Engineer: The target is a transcriptional regulator from Acinetobacter: MQNLKEINRAELAKRRKDIFESLKPEDQIKLRKFQATIRVQFCNQQAAAEAFDCSQGSISRYLSGEVPVPYNVARRLEELTNGAIKVDQILRD

The starting binder is a nanobody, numbered sequentially rather than by an antibody scheme: QVQLQESGGGLVQPGSSLRLSCAASGFTFEDYDMHWVRQAPGKGPEWVSIIFADDGTTNYATSVKGRFSISRDNPSKTLYLQMNSLRPEDSAVYYCARAALYFDVTNDNFDNFGYRGQGTQVTVSS

Computed backbone of the complex, before any changes:
């Protein structure tokens, strides 16, 4: 049971690394900016989820790059950082 | 090999200022986002500030915003942290860190620093 869990975590980690590496360079920069901003602003993913009124699973998928950061989350970050991080630095596409 | 060496820490009174420096070598310094991270005894690490490589944008933890200023000098491959209005709760070992390329989303505590130096001790005591 523990070995199967560890294998599943390794498969998830590889998939998420592959997702990041598949992004265009511009989108990698945006994702890294999101990741770093969340880490500076929040002590954990649950705190970020509460601040954005979403699930921890949603925050995790935004952080991995599996799901693009939605506009409402990017706008909230701009507010929290007093404009230091802008929406267009976070939104992909 | 990536090397980061922090300096400038010390023992100071509350209200004092200190400027930390970090000498970087072994990588293309100007291409990497850089961080200051601090760790007090018995506590988890706290990400204090970041400066982004692409545009020089800075971001600060709420606990230090308005008092601390991060900057970099790419020609000298040096990162700085200007710390003003120091408080006892700022006492910690301060690390210069090169940002990790990949964020491990299975880790709930945000504790991956990437590459870091040995740290410099800052102690604020009356």
């Amino acid at each position: 049971m523990q070995n199967l869990k560890e294998i599943n975590r390794a498969e998830l980690a590889k998939r998420r690394k592959d997702i990041f590496e598949s992004l265009k360079p511009e989108d990698q920069i945006k994702l890294r900016k999101f990741q770093a901003t969340i880490r500076v602003q929040f002590c954990n993913q649950q705190a970020a989820a509460e601040a954005f009124d979403c699930s921890q699973g949603s925050i995790s998928r935004y952080l991995s790059g599996e799901v693009p950061v939605p506009y409402n989350v990017a706008r909230r970050l701009e507010e929290l950082t007093n404009g230091a991080i802008k929406v267009d630095q976070i939104l992909r596409d | 090999q990536v090397q980061l060496q922090e300096s400038g820490g010390g023992l100071v009174q509350p209200g004092s200022s200190l400027r930390l420096s970090c000498a970087a070598s072994g990588f293309t310094f100007e291409d990497y986002d850089m961080h200051w991270v601090r760790q007090a005894p018995g506590k988890g690490p706290e990400w204090v500030s970041i400066i982004f490589a692409d545009d020089g944008t800075t971001n600060y933890a709420t606990s230090v915003k308005g008092r601390f200023s991060i900057s970099r000098d790419n020609p000298s491959k040096t990162l700085y942290l200007q710390m003003n209005s120091l408080r006892p709760e700022d006492s910690a070992v301060y690390y210069c860190a090169r940002a990790a390329l990949y964020f491990d989303v299975t880790n709930d505590n945000f504790d991956n620093f990437g590459y870091r130096g040995q740290g410099t001790q800052v102690t604020v005591s009356s």

All structures and binding effects here are computed predictions, not laboratory measurements.

Should the binder avoid asparagine in place of Ala100 with glutamine in place of Phe110?

Analyst: Not necessarily; predicted binding is about the same. In the CDR3 loop, position 100 stops grazing target Arg32, and Gln110 gives up the ring's packing against target Ile38, Arg39, Phe42, Asn44 and Gln45. The contacts don't explain why that costs so little. The starting design remains the template, the base for each mutant.

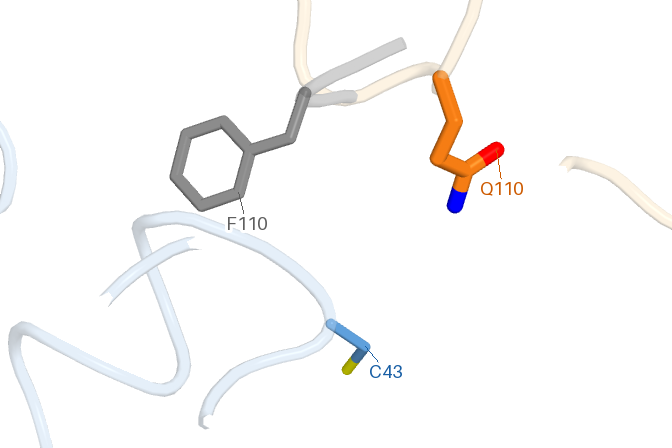
Glutamine in place of Phe110 near target Cys43, with the binders overlaid, the old side chain gray, the new orange and the target blue. These views use one predicted model apiece and draw its polar contacts as dashes; the text goes by what most predictions agree on, which may be fewer bonds.

Engineer: Could asparagine in place of Asp33 and proline in place of Asp111 give a tighter hold?

Analyst: No, the predicted hold is far looser, with no reliable placement on the target. Asp33 in CDR1 forms a salt bridge with target Arg32, which neutral asparagine cannot. Asp111 has no stable contact, but proline may distort CDR3.

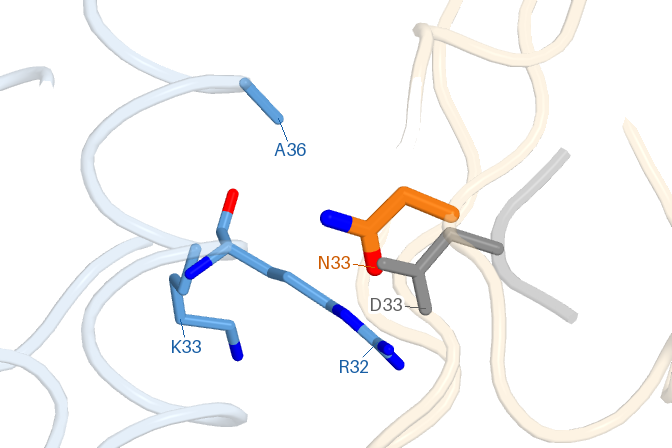
Asparagine in place of Asp33, with target Arg32, Lys33 and Ala36.

Engineer: Is serine in place of Asn59, with tryptophan in place of Asn112, bad news for binding?

Analyst: Yes, very bad news in the prediction, which finds no convincing complex. Shortening Asn59 in CDR2 may break its hydrogen bond to target Gln41, while tryptophan in CDR3 may crowd target Arg39, which Asn112 only brushes.

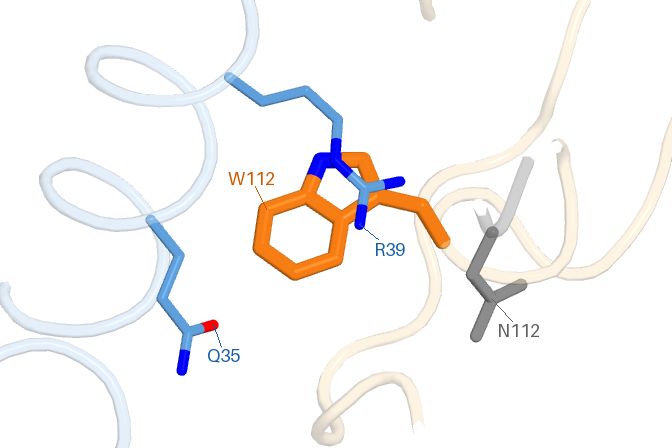
Tryptophan in place of Asn112, overlaid on the template's pose by target Gln35 and Arg39.

Engineer: Gain, loss or no change from isoleucine in place of Leu101 and arginine in place of Asn112?

Analyst: A large predicted loss. Position 101 loses faint contact with target Phe20 and Arg32. Arg112 still skims target Arg39, so charge repulsion is possible, but these small changes explain little.

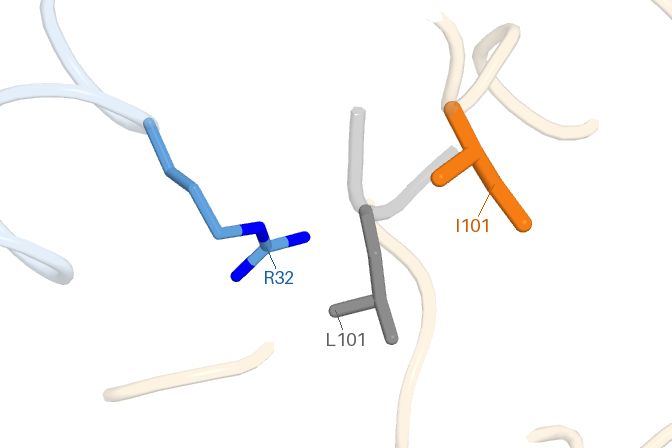
Isoleucine in place of Leu101, with target Arg32.

Engineer: Should arginine in place of Leu101 with proline in place of Val105 be avoided?

Analyst: No, it boosts predicted binding and becomes the template. Val105 rests against target Leu63, whereas Pro105 meets target Ser64 and makes a backbone hydrogen bond to Gln45. Proline may steady CDR3 enough to offset putting Arg101 near the target's likewise positive Arg32, though neither mutation is tested alone.

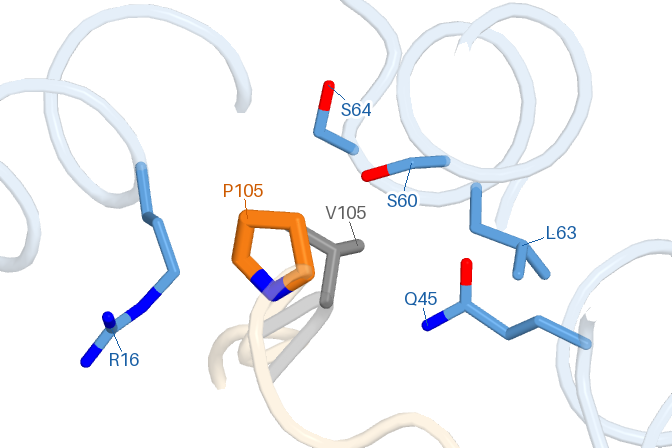
Proline in place of Val105, with target Gln45, Leu63 and Ser64.

Engineer: Could serine in place of Asn59 and glutamate in place of Ala99 tighten the hold?

Analyst: Yes, the modelled hold is tighter, and both join the template. Ser59 drops the hydrogen bond to target Gln41, but position 99 in CDR3, previously idle, forms a salt bridge with target Arg39. Binder Lys65, Thr106 and Asp108 also gain hydrogen bonds. The new charge pair plausibly helps outweigh the lost bond.

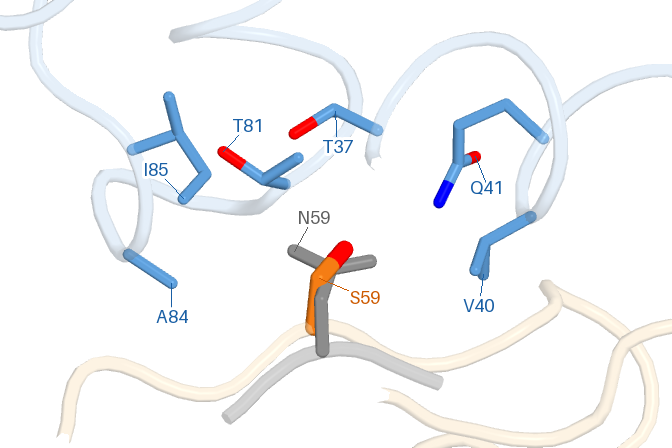
Serine in place of Asn59, with target Thr37, Val40, Gln41 and Thr81.

Engineer: Is methionine in place of Phe52, with leucine in place of Phe110, bad news?

Analyst: Yes, predicted binding is far worse. In CDR2, Met52 trades target Ala36 for Arg32. Leu110 keeps most of the ring's neighbours and adds backbone hydrogen bonds, but loses target Leu63. The binder shifts, and its Asp54 and Asp55 lose bonds to target Lys33 and Gln89, respectively. The rings may help seat it.

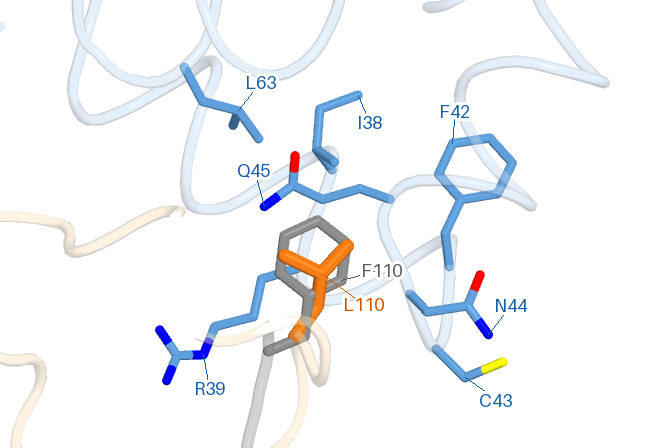
Leucine in place of Phe110, with target Ile38, Arg39, Phe42 and Leu63.

Engineer: Gain, loss or no change from serine in place of Asp55 and tyrosine in place of Glu99?

Analyst: A large computed loss, with no dependable docking. Binder Asp55 pairs with target Lys33 and hydrogen-bonds to Gln89, while binder Glu99 pairs with target Arg39. Removing both acids probably weakens attraction to this positive helix.

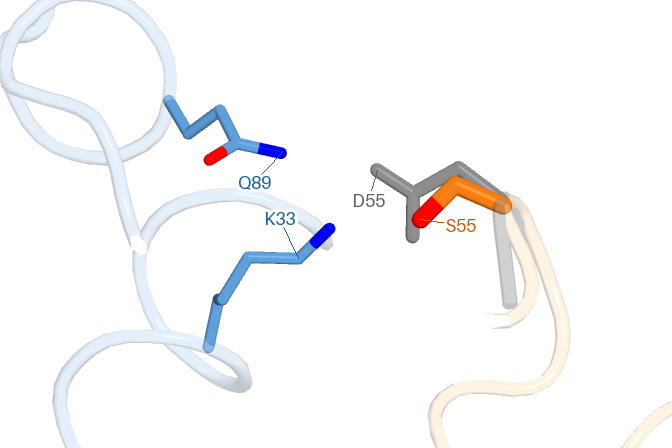
Serine in place of Asp55, overlaid on the template's pose by target Lys33 and Gln89.

Engineer: Should isoleucine in place of Phe52 with glycine in place of Asn109 be avoided?

Analyst: Yes, predicted binding drops. Like methionine, Ile52 leaves target Ala36 for Arg32. Gly109 loses asparagine's contacts with target Asn44 and Gln45 and may slacken CDR3. New salt bridges to target Arg32 apparently don't compensate.

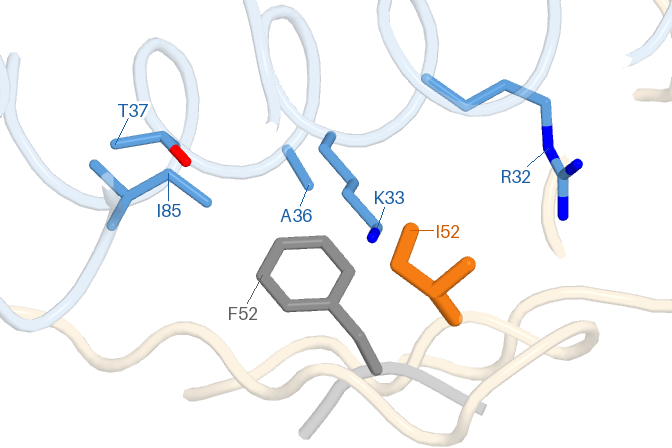
Isoleucine in place of Phe52, with target Arg32, Lys33 and Ala36.

Engineer: Could tryptophan in place of Phe103 and valine in place of Pro105 give a tighter hold?

Analyst: No, a far looser one is predicted. Trp103 keeps target Gln35 and Arg39 but loses Leu63. Val105 loses target Ser64 and the bond to Gln45. Binder Thr106 and Asp108 lose backbone hydrogen bonds too, suggesting that this stretch of CDR3 fits less well.

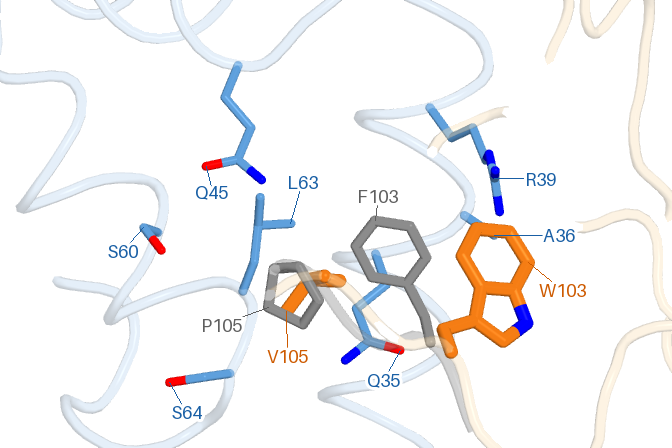
Tryptophan in place of Phe103 and valine in place of Pro105, with target Gln35, Arg39, Gln45 and Leu63.

Engineer: Is tryptophan in place of Arg101, with proline in place of Thr106, bad news?

Analyst: Yes, very bad: no credible complex is predicted. Arg101 has only glancing contacts, but Thr106 nestles against target Arg9, Leu12 and Ala13 and hydrogen-bonds to Arg9 and Arg16. Proline removes its hydroxyl and constrains the backbone; tryptophan's bulk may also interfere.

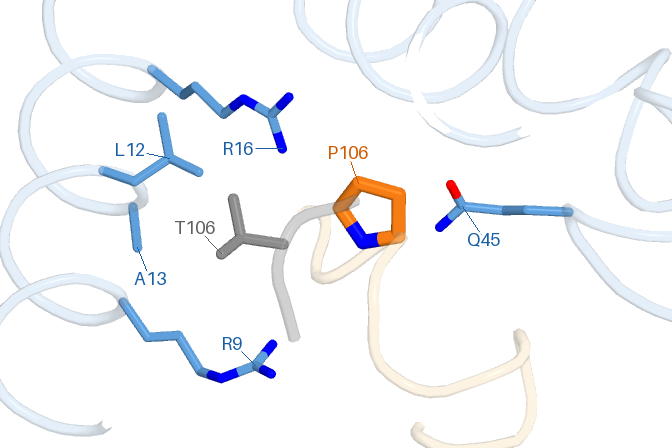
Proline in place of Thr106, overlaid on the template's pose by target Arg9, Leu12, Ala13 and Arg16.

Engineer: Gain, loss or no change from phenylalanine in place of Ile50 and alanine in place of Tyr102?

Analyst: A large predicted loss, leaving the binder's position uncertain. Ile50 in CDR2 lies against target Val40, where a ring may not fit. Alanine in CDR3 cannot reproduce tyrosine's packing against target Lys17 and Phe20, or its hydrogen bond to that lysine's backbone.

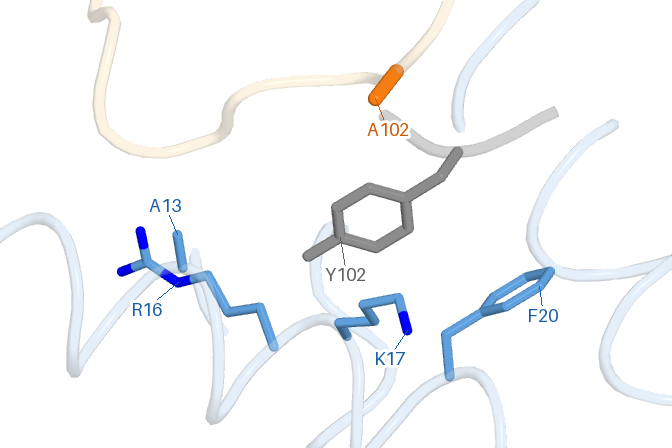
Alanine in place of Tyr102, with target Lys17 and Phe20.

Engineer: Should glycine in place of Phe52 with asparagine in place of Thr106 be avoided?

Analyst: Yes, modelled binding drops steeply, and no trustworthy arrangement emerges. Glycine removes the ring covering target Lys33 and Ala36. Asparagine lacks threonine's methyl group, which may suit the surface around target Leu12 and Ala13.

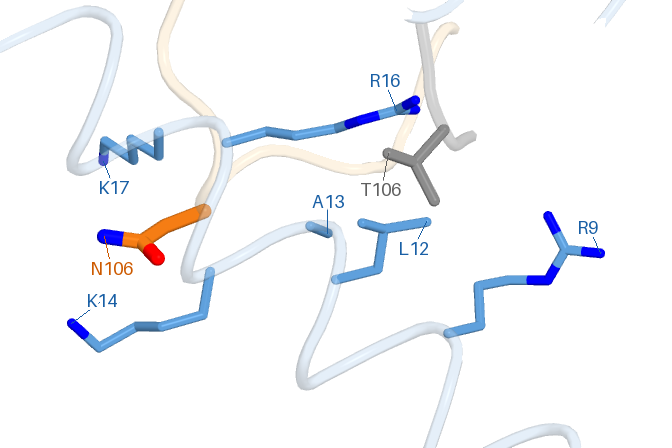
Asparagine in place of Thr106, overlaid on the template's pose by target Arg9, Leu12, Ala13 and Arg16.

Engineer: Could asparagine in place of Ser59 and proline in place of Ala100 tighten the hold?

Analyst: Yes, the predicted hold is tighter, and this mutant becomes the template. The restored Asn59 packs against target Ala84, where serine made only light contacts nearby. Pro100 brushes target Arg32 and Arg39, and its neighbours Glu99 and Arg101 gain packing against target Ala36 and Arg32, perhaps because the loop is stiffer. Binder Thr57 also gains a hydrogen bond to target Gln89.

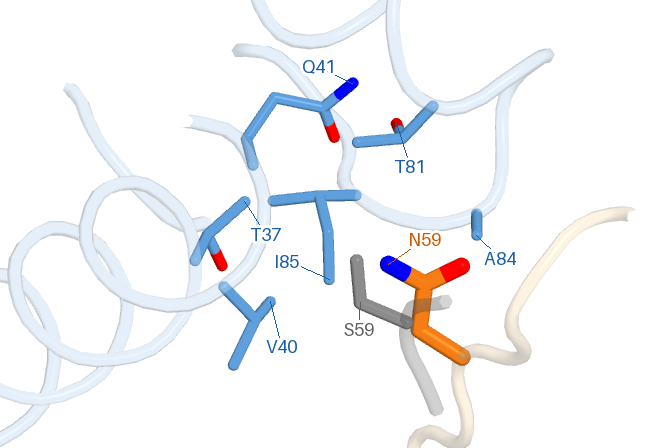
Asparagine in place of Ser59, with target Gln41, Thr81 and Ala84.

Engineer: Is glutamine in place of Asp33, with aspartate in place of Arg101, bad news?

Analyst: Yes, predicted binding is far worse. Asp101 turns a like-charge encounter with target Arg32 into a salt bridge, and Gln33 bonds to that arginine's backbone, so local contacts don't explain it. The cost may lie in CDR2, which loses contacts with target Ile29, Ala84 and Gln89.

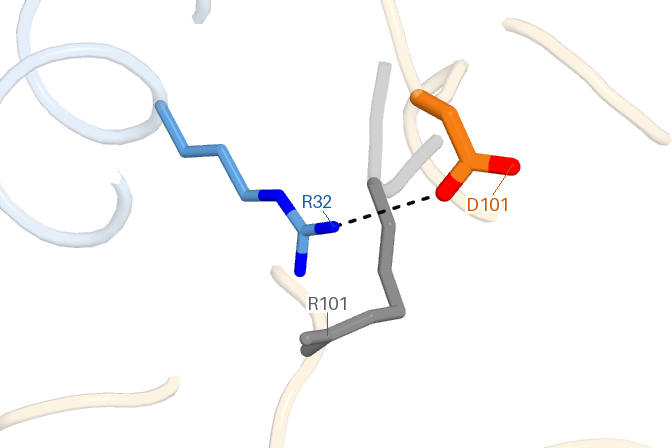
Aspartate in place of Arg101, with target Arg32.

Engineer: Gain, loss or no change from valine in place of Pro105 and aspartate in place of Asn107?

Analyst: A large modelled loss. Val105 exchanges target Leu63 for Arg16. The backbone bond to target Gln45 passes to Asp107, which loses asparagine's bond to target Arg9. This again fits proline shaping the loop, without proving it.

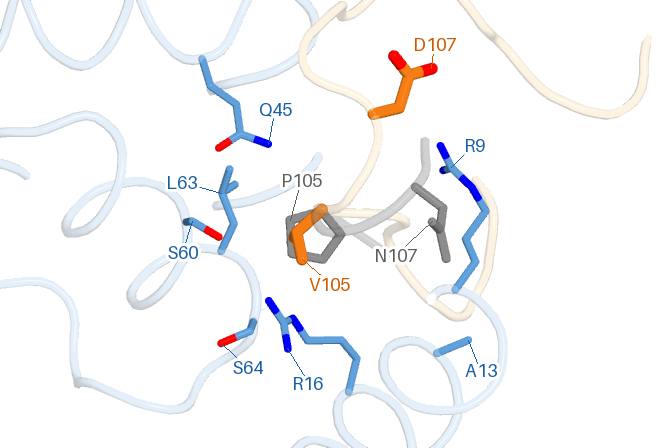
Valine in place of Pro105 and aspartate in place of Asn107, with target Arg9, Arg16, Gln45 and Ser64.

Engineer: Should asparagine in place of Asp54 with tyrosine in place of Arg101 be avoided?

Analyst: Yes, expected binding drops. Tyr101 gains packing against target Phe20 and hydrogen bonds to Gln28 and Arg32. However, neutral Asn54 forfeits the salt bridge with target Lys33 and most contact with Ile29, which may matter more.

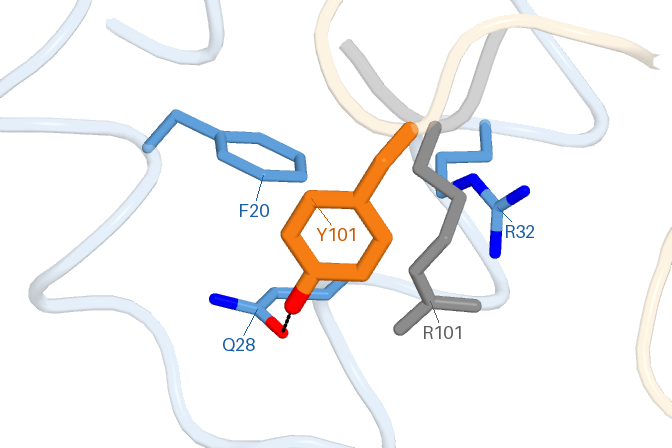
Tyrosine in place of Arg101, with target Phe20, Gln28 and Arg32.

Engineer: Could isoleucine in place of Arg101 and tryptophan in place of Asn107 give a tighter hold?

Analyst: No, the computed hold is far looser. Ile101 scarcely reaches target Arg32. Trp107 leaves target Arg9 for the patch around Ile38 and Leu63, which binder Phe110 occupies in the template. The binder shifts, suggesting that the large ring disrupts the existing fit.

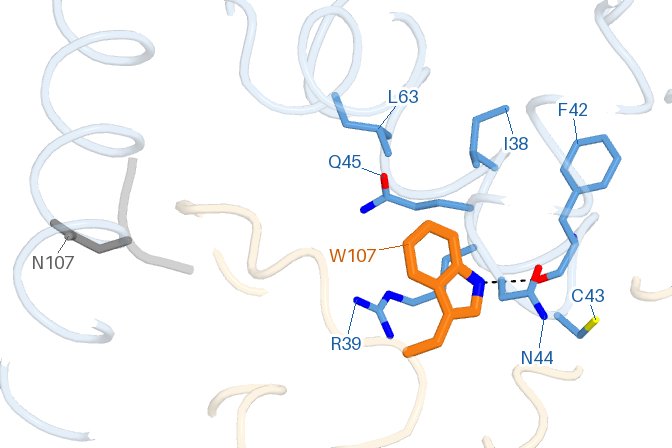
Tryptophan in place of Asn107, with the binders overlaid by target Ile38, Arg39, Phe42 and Leu63.

Engineer: Is leucine in place of Asp54, with glutamine in place of Pro100, bad news?

Analyst: Yes, very bad news for predicted binding. Leu54 lies against target Gln28 and Ile29 but cannot pair with the charge of Lys33, and binder Asp55 and Thr57 lose their bonds to target Gln89. Gln100 keeps proline's light contacts but lacks its rigidity.

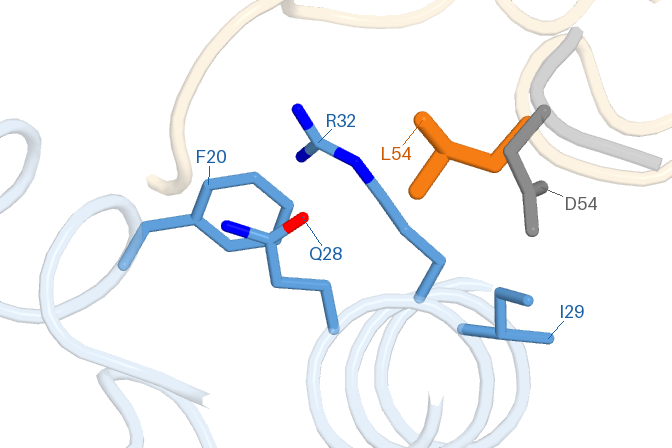
Leucine in place of Asp54, with the binders overlaid by target Gln28, Ile29 and Arg32.

Engineer: Which design comes out best overall?

Analyst: The current template, predicted to bind far better than the start, with a confidently modelled interface. It carries glutamate in place of Ala99, proline in place of Ala100, arginine in place of Leu101 and proline in place of Val105: QVQLQESGGGLVQPGSSLRLSCAASGFTFEDYDMHWVRQAPGKGPEWVSIIFADDGTTNYATSVKGRFSISRDNPSKTLYLQMNSLRPEDSAVYYCAREPRYFDPTNDNFDNFGYRGQGTQVTVSS

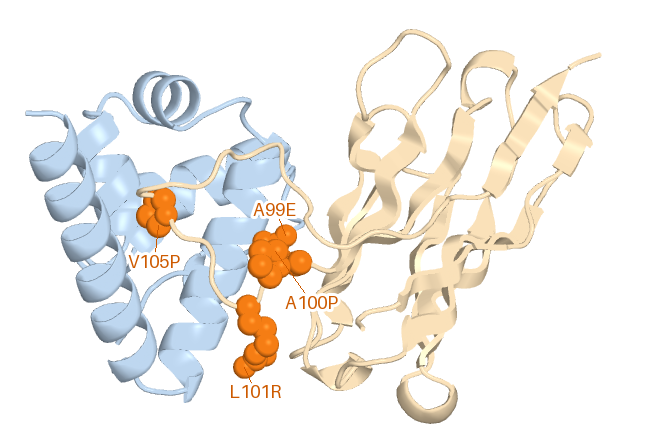
The final complex, with the target pale blue, the binder pale orange and the side chains that differ from the start as orange spheres.

Engineer: What does this target want from a binder?

Analyst: The mutations come in pairs, so individual preferences are inferences. The predictions favor acids facing the target's positive helix: binder Asp54 and Asp55 at target Lys33, and binder Glu99 at target Arg39. They favor prolines at binder positions 100 and 105, and small polar side chains, Thr106 and Asn107, toward target Arg9 and Arg16.

They also favor keeping the binder's aromatic rings: Phe52 against target Lys33 and Ala36, Tyr102 against target Lys17 and Phe20, and Phe103 against target Gln35 and Arg39. Binder Phe110 covers a broad patch, although an early mutant loses it without evident cost.

They argue against removing those acids or prolines, shrinking binder Phe52, or adding bulky rings at binder positions 50, 107 and 112. Even an attractive new contact, such as a salt bridge to target Arg32, brings no predicted gain in the mutants where CDR2 also loses bonds to target Lys33 or Gln89.